Nanobody mutations against a bacterial PIN-family toxin

The target was a bacterial PIN-family protein, the putative toxin component of a toxin-antitoxin system. The site was mostly helical and combined hydrophobic side chains with several acidic ones.

Target sequence: MTIAPKRKPVRVVVDTNVLISAILFGGNPERLLDLAEEGRIQLILSPEIIDEMKGVLMKKFGFDRNMVESVASFVQELSEMVVPSQKLKIIRRDADNRILECAIEGGASCIISGDKRHILPLKEFRGIKILSPSDFLKFMESEV

Starting nanobody (VHH) sequence: EVQLVESGGGLVQAGGSLRLSCVASGIVSGRRLMAWYRQPPGNERDWVATIVYRFTQYADSVKGRFTVSRDNAKNTLYLQMNSLEPEDTATYYCWDGRNQIWGQGTLVTVSS

Predicted starting complex, target first:
């Protein structure tokens, strides 16, 4: 074998704000989309995360229905969709439990979040690493 | 401050083609969410096409006839419109998702 085996993509769940930042504002969240297109990570999403994203786009950013559905179609094309079967009550802010549920159902290795108050302080959950976008990118660079 | 200026509209016969341009002032990310909308006379503004990264999406009414693209070096978004129909008559607007701003619009009239 003169060609090394292709490495499996790192399976990741991103919180809703990281996902929206990747699409609208760029920066480190946007680089996650580059990694997904390169096949180095596999984004994992759930209907609950998609619905939360749609709600934020409509309420906070004023997107009309067609634009919201267009963005949803884009992120679904880039992702593996899972349907969590369990409801968790780990984090006091219940919407954040949807992130944990998605990560468990999807067999994610990492959760990527900028939430310094609720998600990041967990540091890990059932073997799943919880990293900021910047720390995750540093982790990916060390995996070369 | 980002401003969007559309151009390329005009009068064209059914079956014809036009290419619309939307030039953005200031720095615009080449991966940014942008879109084309159109407002037919006396009607509401309708979504036409979206571009984000390499992904494009189109309204059913224009699929196969319209193509959205961009030239990042020129900060320009394009809409290539082929096989135009009278129902395509509208003012066409460029939209930038980051700043949530609209251009002033360019009128396309398709005569039968």
């Amino acid at each position: 074998m003169t060609i090394a085996p292709k490495r499996k993509p790192v399976r990741v769940v991103v919180d809703t704000n990281v996902l929206i930042s990747a699409i609208l504002f760029g920066g480190n969240p946007e680089r996650l989309l580059d990694l997904a297109e390169e096949g180095r990570i596999q984004l994992i999403l759930s209907p609950e995360i998609i619905d939360e994203m749609k709600g934020v786009l409509m309420k906070k950013f004023g997107f009309d229905r067609n634009m919201v559905e267009s963005v949803a179609s884009f992120v679904q094309e880039l992702s593996e969709m899972v349907v969590p079967s369990q409801k968790l009550k780990i984090i006091r802010r219940d919407a954040d439990n949807r992130i944990l549920e998605c990560a468990i159902e999807g067999g994610a290795s990492c959760i990527i979040s900028g939430d310094k108050r609720h998600i990041l302080p967990l540091k890990e959950f059932r073997g799943i690493k919880i990293l900021s976008p910047s720390d995750f990118l540093k982790f990916m660079e060390s995996e070369v | 401050e980002v401003q969007l200026v559309e151009s390329g509209g005009g009068l064209v016969q059914a079956g014809g083609s036009l290419r619309l341009s939307c030039v953005a002032s200031g720095i615009v990310s080449g991966r940014r969410l942008m879109a084309w909308y159109r407002q037919p006379p006396g009607n509401e503004r309708d979504w036409v096409a979206t571009i984000v990264y390499r992904f494009t999406q189109y309204a059913d009414s224009v699929k196969g006839r319209f193509t959205v693209s961009r030239d990042n070096a020129k900060n320009t978004l394009y809409l290539q419109m082929n096989s135009l129909e009278p129902e395509d008559t509208a003012t066409y607007y460029c939209w930038d998702g980051r700043n949530q701003i609209w251009g002033q619009g360019t009128l396309v009239t398709v005569s039968s």

All structures and binding effects described here were computed, not measured. Residues are numbered sequentially along each chain, without an antibody numbering scheme.

In the starting model, the binder's Leu33 (CDR1) and Trp95 (CDR3) rested against target Phe63 and Met67, CDR2 gathered around target Phe74, and framework Tyr37 hydrogen-bonded to target Asp64. Each design was made from the best design so far and compared with it.

Y53H, in CDR2, was predicted to boost binding. Histidine kept the tyrosine's packing against target Leu33, Glu37 and Phe74, but exchanged a hydrogen bond to the backbone of target Glu30 for one to Glu37. The smaller ring may have placed its hydrogen-bond donor more favorably for this acidic patch. His53 was carried forward.

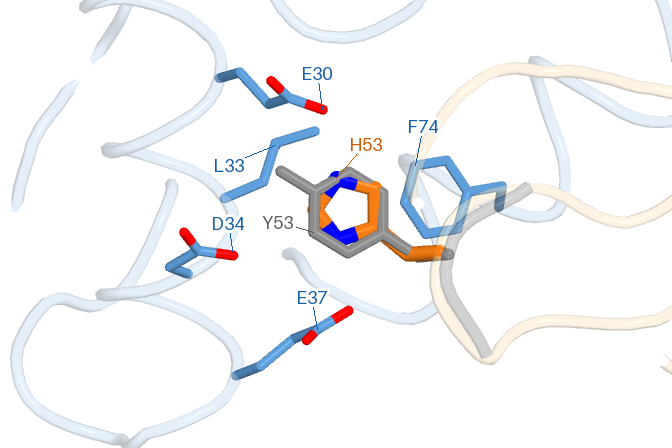
Y53H with target Glu30, Leu33, Asp34, Glu37 and Phe74; close-ups show the old side chain in gray, the new one in orange and target residues in blue. These views use one predicted model apiece and draw its polar contacts as dashes; some don't hold up in repeat predictions, and the text doesn't count them.

V52T, also in CDR2, was expected to hurt badly. Valine had lain against target Phe74, whereas threonine found no lasting contact. Binder Arg54 picked up Phe74, but neighboring interactions disappeared, including the hydrogen bond from binder Thr50 to target Ser70. Since valine and threonine are similar in size, the likely problem was a hydroxyl in a place suited to a methyl group. Val52 stayed.

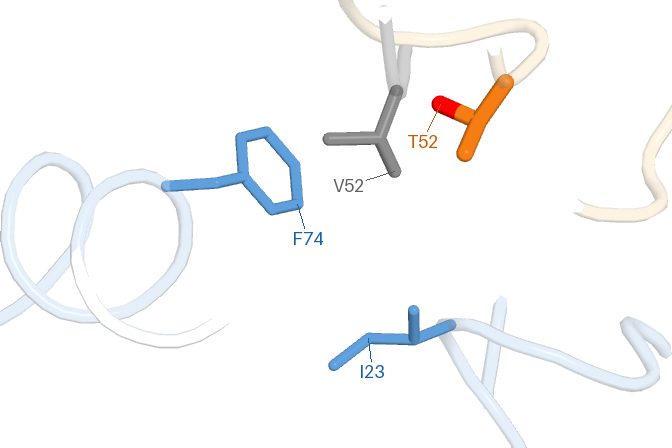
V52T with target Ile23 and Phe74.

The CDR2 mutation F55N was predicted to be neutral. Phenylalanine had covered target Ser73, Phe74 and Glu77. Asparagine still touched Phe74 and hydrogen-bonded to Glu77, while binder Gln57 moved its hydrogen bond from target Ser70 to Ser73. The polar contact may have offset the lost packing, but the mutation was not kept.

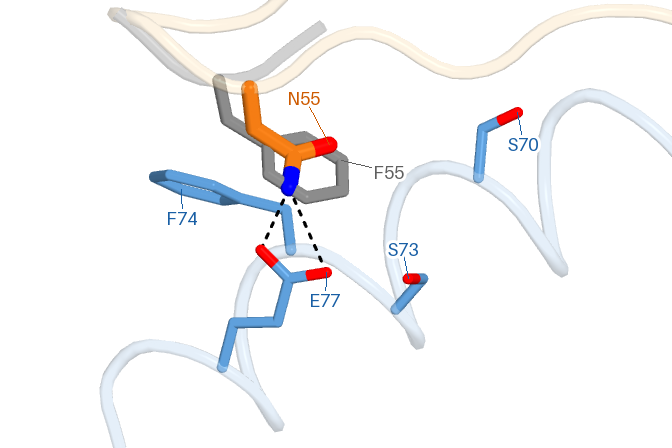
F55N with target Ser70, Ser73, Phe74 and Glu77.

In CDR3, Q100D was predicted to diminish binding sharply. Glutamine had packed against target Phe61 and Phe63 and hydrogen-bonded to the Phe61 backbone. Aspartate held no stable contact, and the nanobody docked differently. A short, charged side chain was probably a poor match for these aromatic rings, and Gln100 remained.

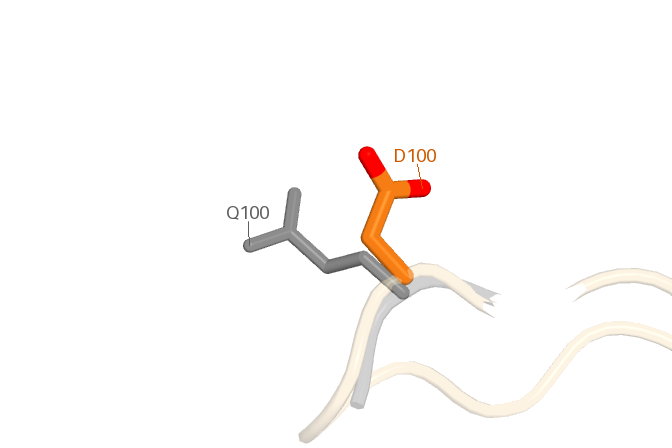
Q100D, with the old binder laid onto the new pose and no target residue near enough to draw.

Together, S29R and L33Y in CDR1 were predicted to be strongly deleterious. Position 29 traded a hydrogen bond to target Glu30 for a salt bridge to target Asp34. Binder Leu33 had nestled among target Ile23, Leu24, Phe63, Met67 and Val71, but tyrosine reached only Leu24 and Phe25. The binder shifted, and its Tyr37 left target Asp64 and Met67. Tyrosine may have been too large or polar for the spot, although the mutations were not tested separately. Both were discarded.

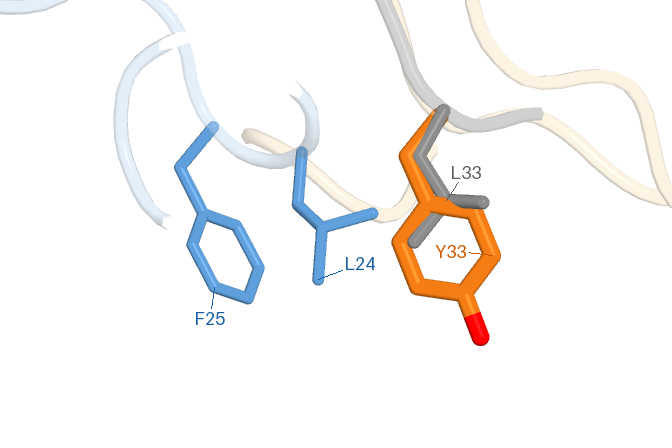
L33Y with target Leu24 and Phe25, the old binder laid onto the new pose.

Pairing L33I in CDR1 with G97E in CDR3 was expected to hurt greatly. Of the leucine's partners, isoleucine retained only target Ile23 and Phe63. Glutamate pressed against target Leu24 and Phe63, which glycine had merely grazed, and binder Trp95 and Arg98 lost target Phe63 and Phe25, respectively. Either the altered branching or a charge against hydrophobic residues could have been responsible. Neither mutation was kept.

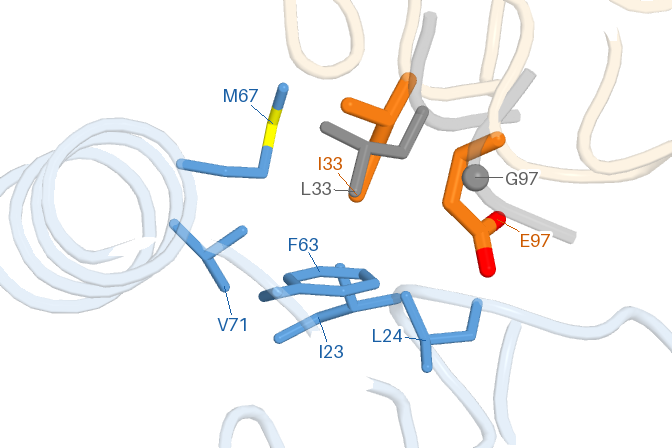
L33I and G97E with target Ile23, Leu24, Phe63, Met67 and Val71.

L33F alone was predicted to be harmful. The ring preserved most of the leucine's contacts but lost target Ile23, and binder Gln100 came away from target Phe63. This suggested that shape mattered in this hydrophobic cluster, and that added bulk disturbed the fit. Leucine was retained.

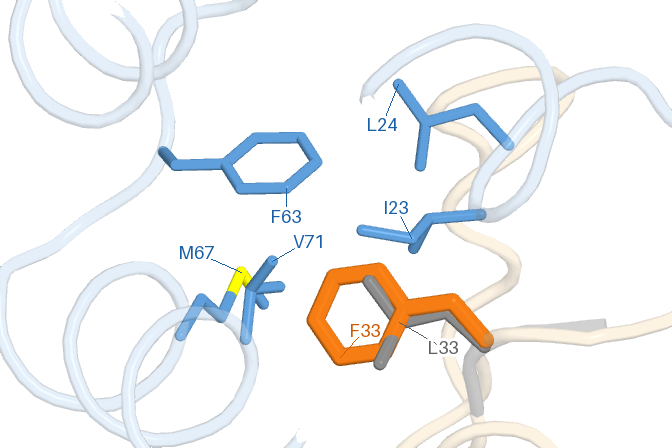
L33F with target Ile23, Leu24, Phe63, Met67 and Val71.

Back in CDR2, F55L was predicted to diminish binding. Leucine stayed on target Phe74 and reached Leu78, but gave up Ser73 and Glu77. Because the neutral asparagine variant had still engaged Glu77, that contact may have mattered more than hydrophobicity alone. Phe55 stayed.

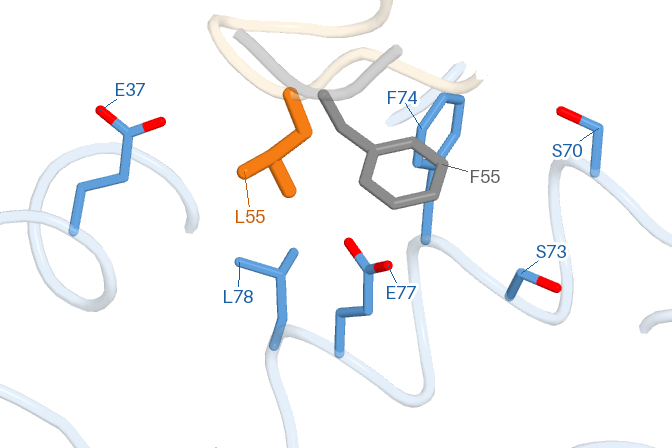
F55L with target Ser73, Phe74, Glu77 and Leu78.

The design combining F55Y and G97D was predicted to be very harmful. Like leucine, tyrosine contacted target Phe74 and Leu78 and left Ser73 and Glu77. Aspartate placed a charge against target Leu24 and Phe63, where glycine had taken almost no room. Binder Gln100 lost its packing with target Phe61 and Phe63, and binder Leu33 lost target Val71. Crowding around CDR3 was plausible, but either mutation could have contributed, and both were dropped.

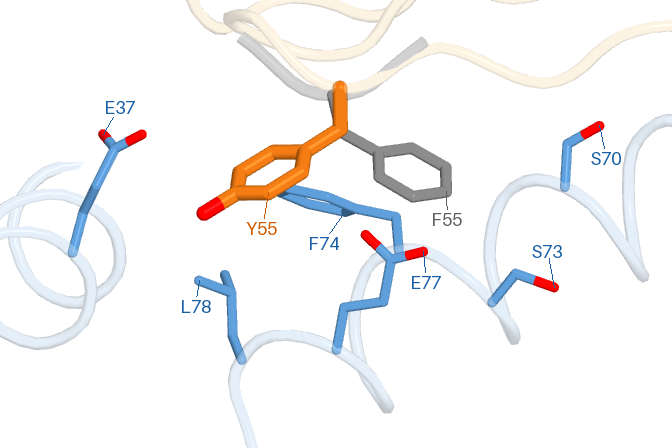
F55Y with target Ser73, Phe74, Glu77 and Leu78.

L33V in CDR1 with R54P in CDR2 was predicted to be harmless, though no gain. Valine kept the leucine's partners except target Met67, while proline gave up the arginine's salt bridge to target Glu37. Binder Arg31 also lost its bridge to target Asp34, but binder Arg32 formed bridges to target Glu30 and Asp34, perhaps compensating. The best design so far was unchanged.

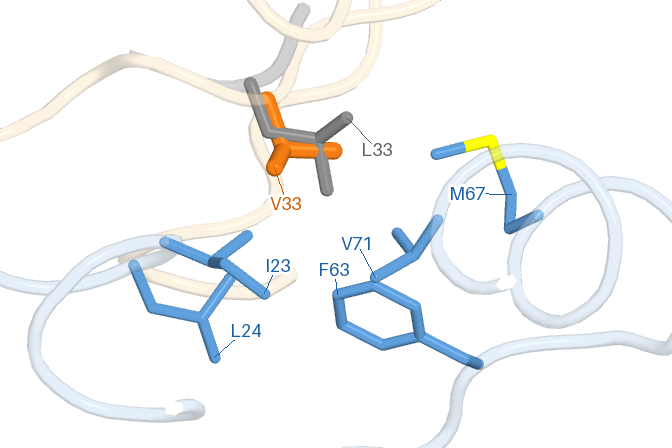
L33V with target Ile23, Leu24, Phe63, Met67 and Val71.

R54Y was predicted to be beneficial. In place of the salt bridge to target Glu37, tyrosine packed against Glu37, Phe74 and Leu78, and binder Arg31 took over pairing with Glu37. The design thus seemed to add hydrophobic contact without leaving the acid unpartnered. Tyr54 was carried forward alongside His53.

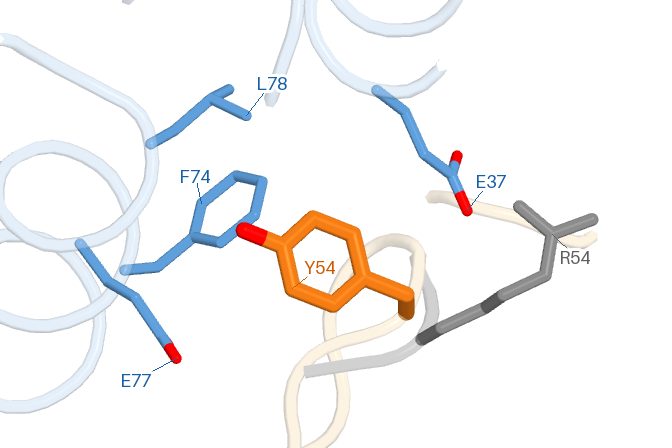
R54Y with target Glu37, Phe74, Glu77 and Leu78.

F55D together with G97R was expected to hurt severely. Phenylalanine had covered target Ser73, Phe74 and Glu77, and glycine had just brushed target Leu24 and Phe63. The variant could not be placed reliably, so no new contacts were available to explain the result. Repulsion between aspartate and Glu77, or too little room for arginine, remained conjectures. Neither mutation was retained.

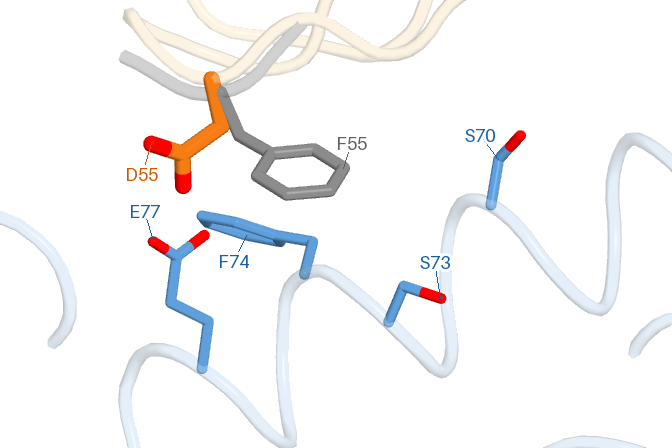
F55D with target Ser70, Ser73, Phe74 and Glu77, the variant laid onto the earlier design's pose.

The CDR2 pair H53R and Q57M was predicted to boost binding. Histidine had by then been hydrogen-bonding to target Asp34 and Glu37. Arginine formed salt bridges with target Glu30, Asp34 and Glu37 while still lying against target Leu33 and Phe74. Methionine kept the glutamine's packing against target Ser70 but not its hydrogen bond. A long, positively charged side chain in an acidic patch offered a plausible explanation, though its share of the gain was not isolated. Both mutations joined Tyr54 in the best design so far.

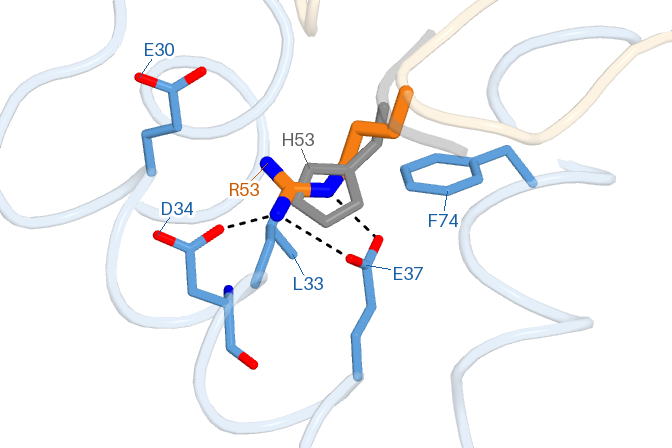
H53R with target Glu30, Leu33, Asp34, Glu37 and Phe74.

Q100L, in CDR3, was predicted to be neutral. Leucine lost the hydrogen bond to the backbone of target Phe61 but remained against target Phe63. Set beside the aspartate result, this suggested that the bond was dispensable if an uncharged side chain maintained the packing. Gln100 was kept.

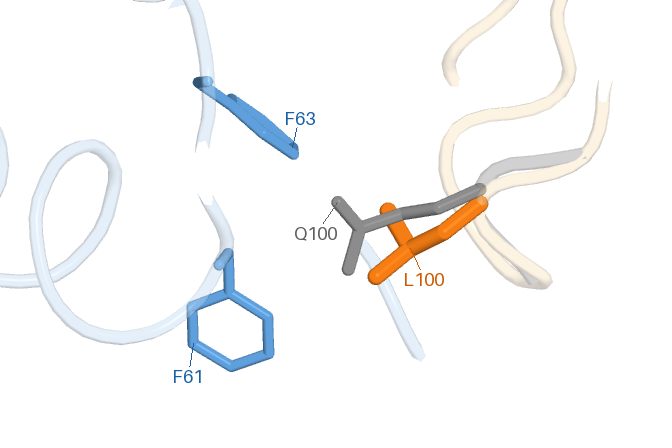
Q100L with target Phe61 and Phe63.

Combining L33I with F55T was predicted to be deleterious. Leucine had contacted target Leu24, Phe63, Met67 and Val71, whereas isoleucine held only Met67. Threonine scarcely reached target Phe74 and Glu77, which phenylalanine had covered. Packing thinned at both positions, and a new contact from binder Thr50 to target Met67 apparently did not make up for it. The pair was dropped.

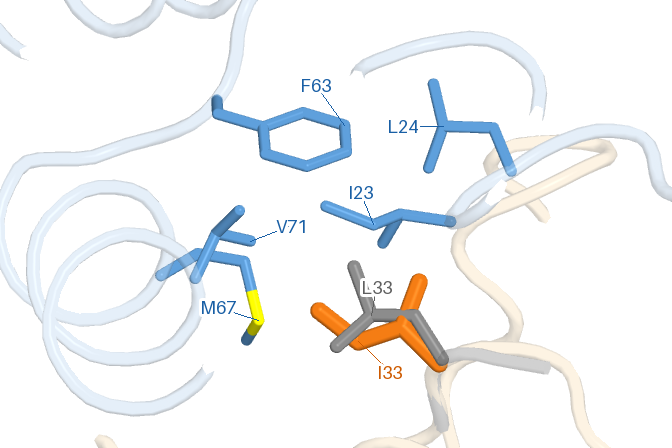
L33I with target Ile23, Leu24, Phe63, Met67 and Val71.

R53Y with Q100D was predicted to diminish binding greatly. Restoring tyrosine preserved packing against target Leu33 and Phe74, but replaced the arginine's salt bridges with a hydrogen bond to the backbone of target Glu30. Aspartate again lost the glutamine's hold on target Phe61 and Phe63. Q100D had been very unfavorable alone, so it may have accounted for much of the decline. Neither mutation was kept.

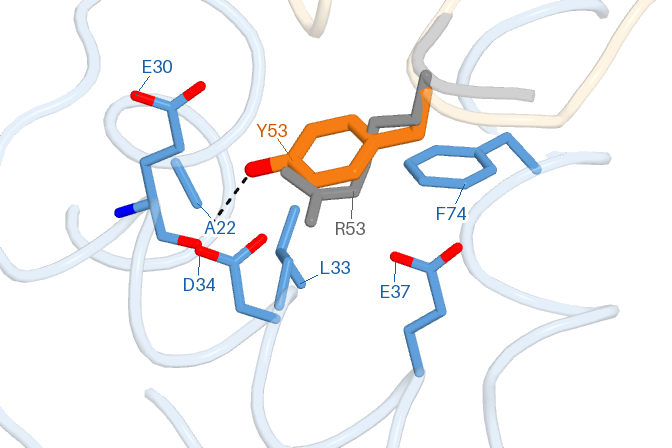
R53Y with target Glu30, Leu33, Asp34, Glu37 and Phe74.

A35I in CDR1 and W95L in CDR3 were together predicted to be highly harmful. Alanine had only skimmed target Met67, while tryptophan had rested on target Phe63 and Met67. No dependable arrangement of the complex emerged, leaving the cause uncertain. Isoleucine may have crowded the site, or leucine may have failed to replace the broad indole ring. Both were discarded.

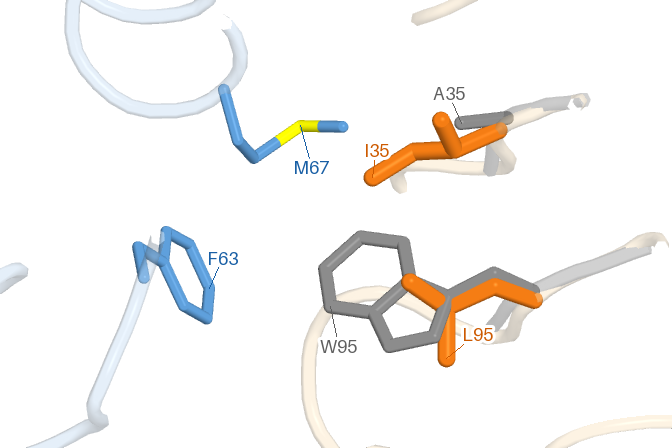
W95L and A35I with target Phe63 and Met67, the variant laid onto the earlier design's pose.

The best design overall carried Y53R, R54Y and Q57M relative to the start. It was predicted to bind far better than the starting nanobody, and its interface was modelled with confidence.

Final sequence: EVQLVESGGGLVQAGGSLRLSCVASGIVSGRRLMAWYRQPPGNERDWVATIVRYFTMYADSVKGRFTVSRDNAKNTLYLQMNSLEPEDTATYYCWDGRNQIWGQGTLVTVSS

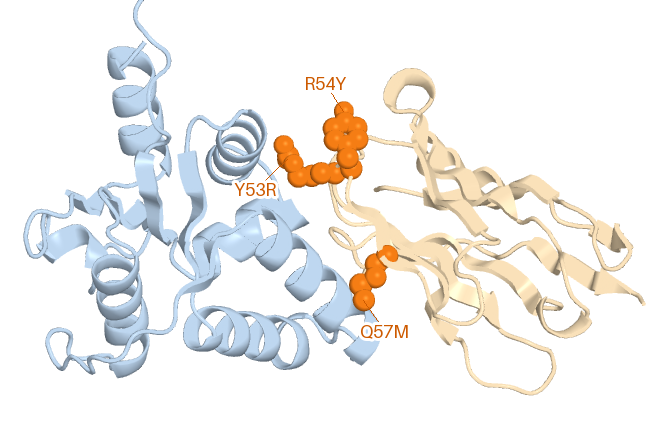
The whole final complex, with the target in pale blue, the binder in pale orange and the side chains that differ from the start as orange spheres.

The predictions favored a binder that fitted the target's hydrophobic surface closely and met its acidic patch with positive charge. On the hydrophobic side, that meant binder Leu33 against target Leu24, Phe63, Met67 and Val71, supported by binder Trp95 and by glutamine or leucine at position 100. On the acidic side, it meant binder Arg53 facing target Glu30, Asp34 and Glu37, with binder Arg31 also pairing with Asp34. Around target Phe74, the preferred binder residues were Val52 and Phe55, with asparagine tolerated at 55. Tyrosine at 54 was predicted to help, although it was not among the final model's main contacts. Binder Tyr37 and Thr50 supplied hydrogen bonds to target Asp64 and Ser70, but were never varied.

The predictions disfavored threonine at binder position 52, phenylalanine at 33, leucine at 55 and aspartate at 100. Tyrosine or isoleucine at 33, charged replacements for Gly97, and A35I with W95L also looked best avoided, though that evidence came only from paired mutations.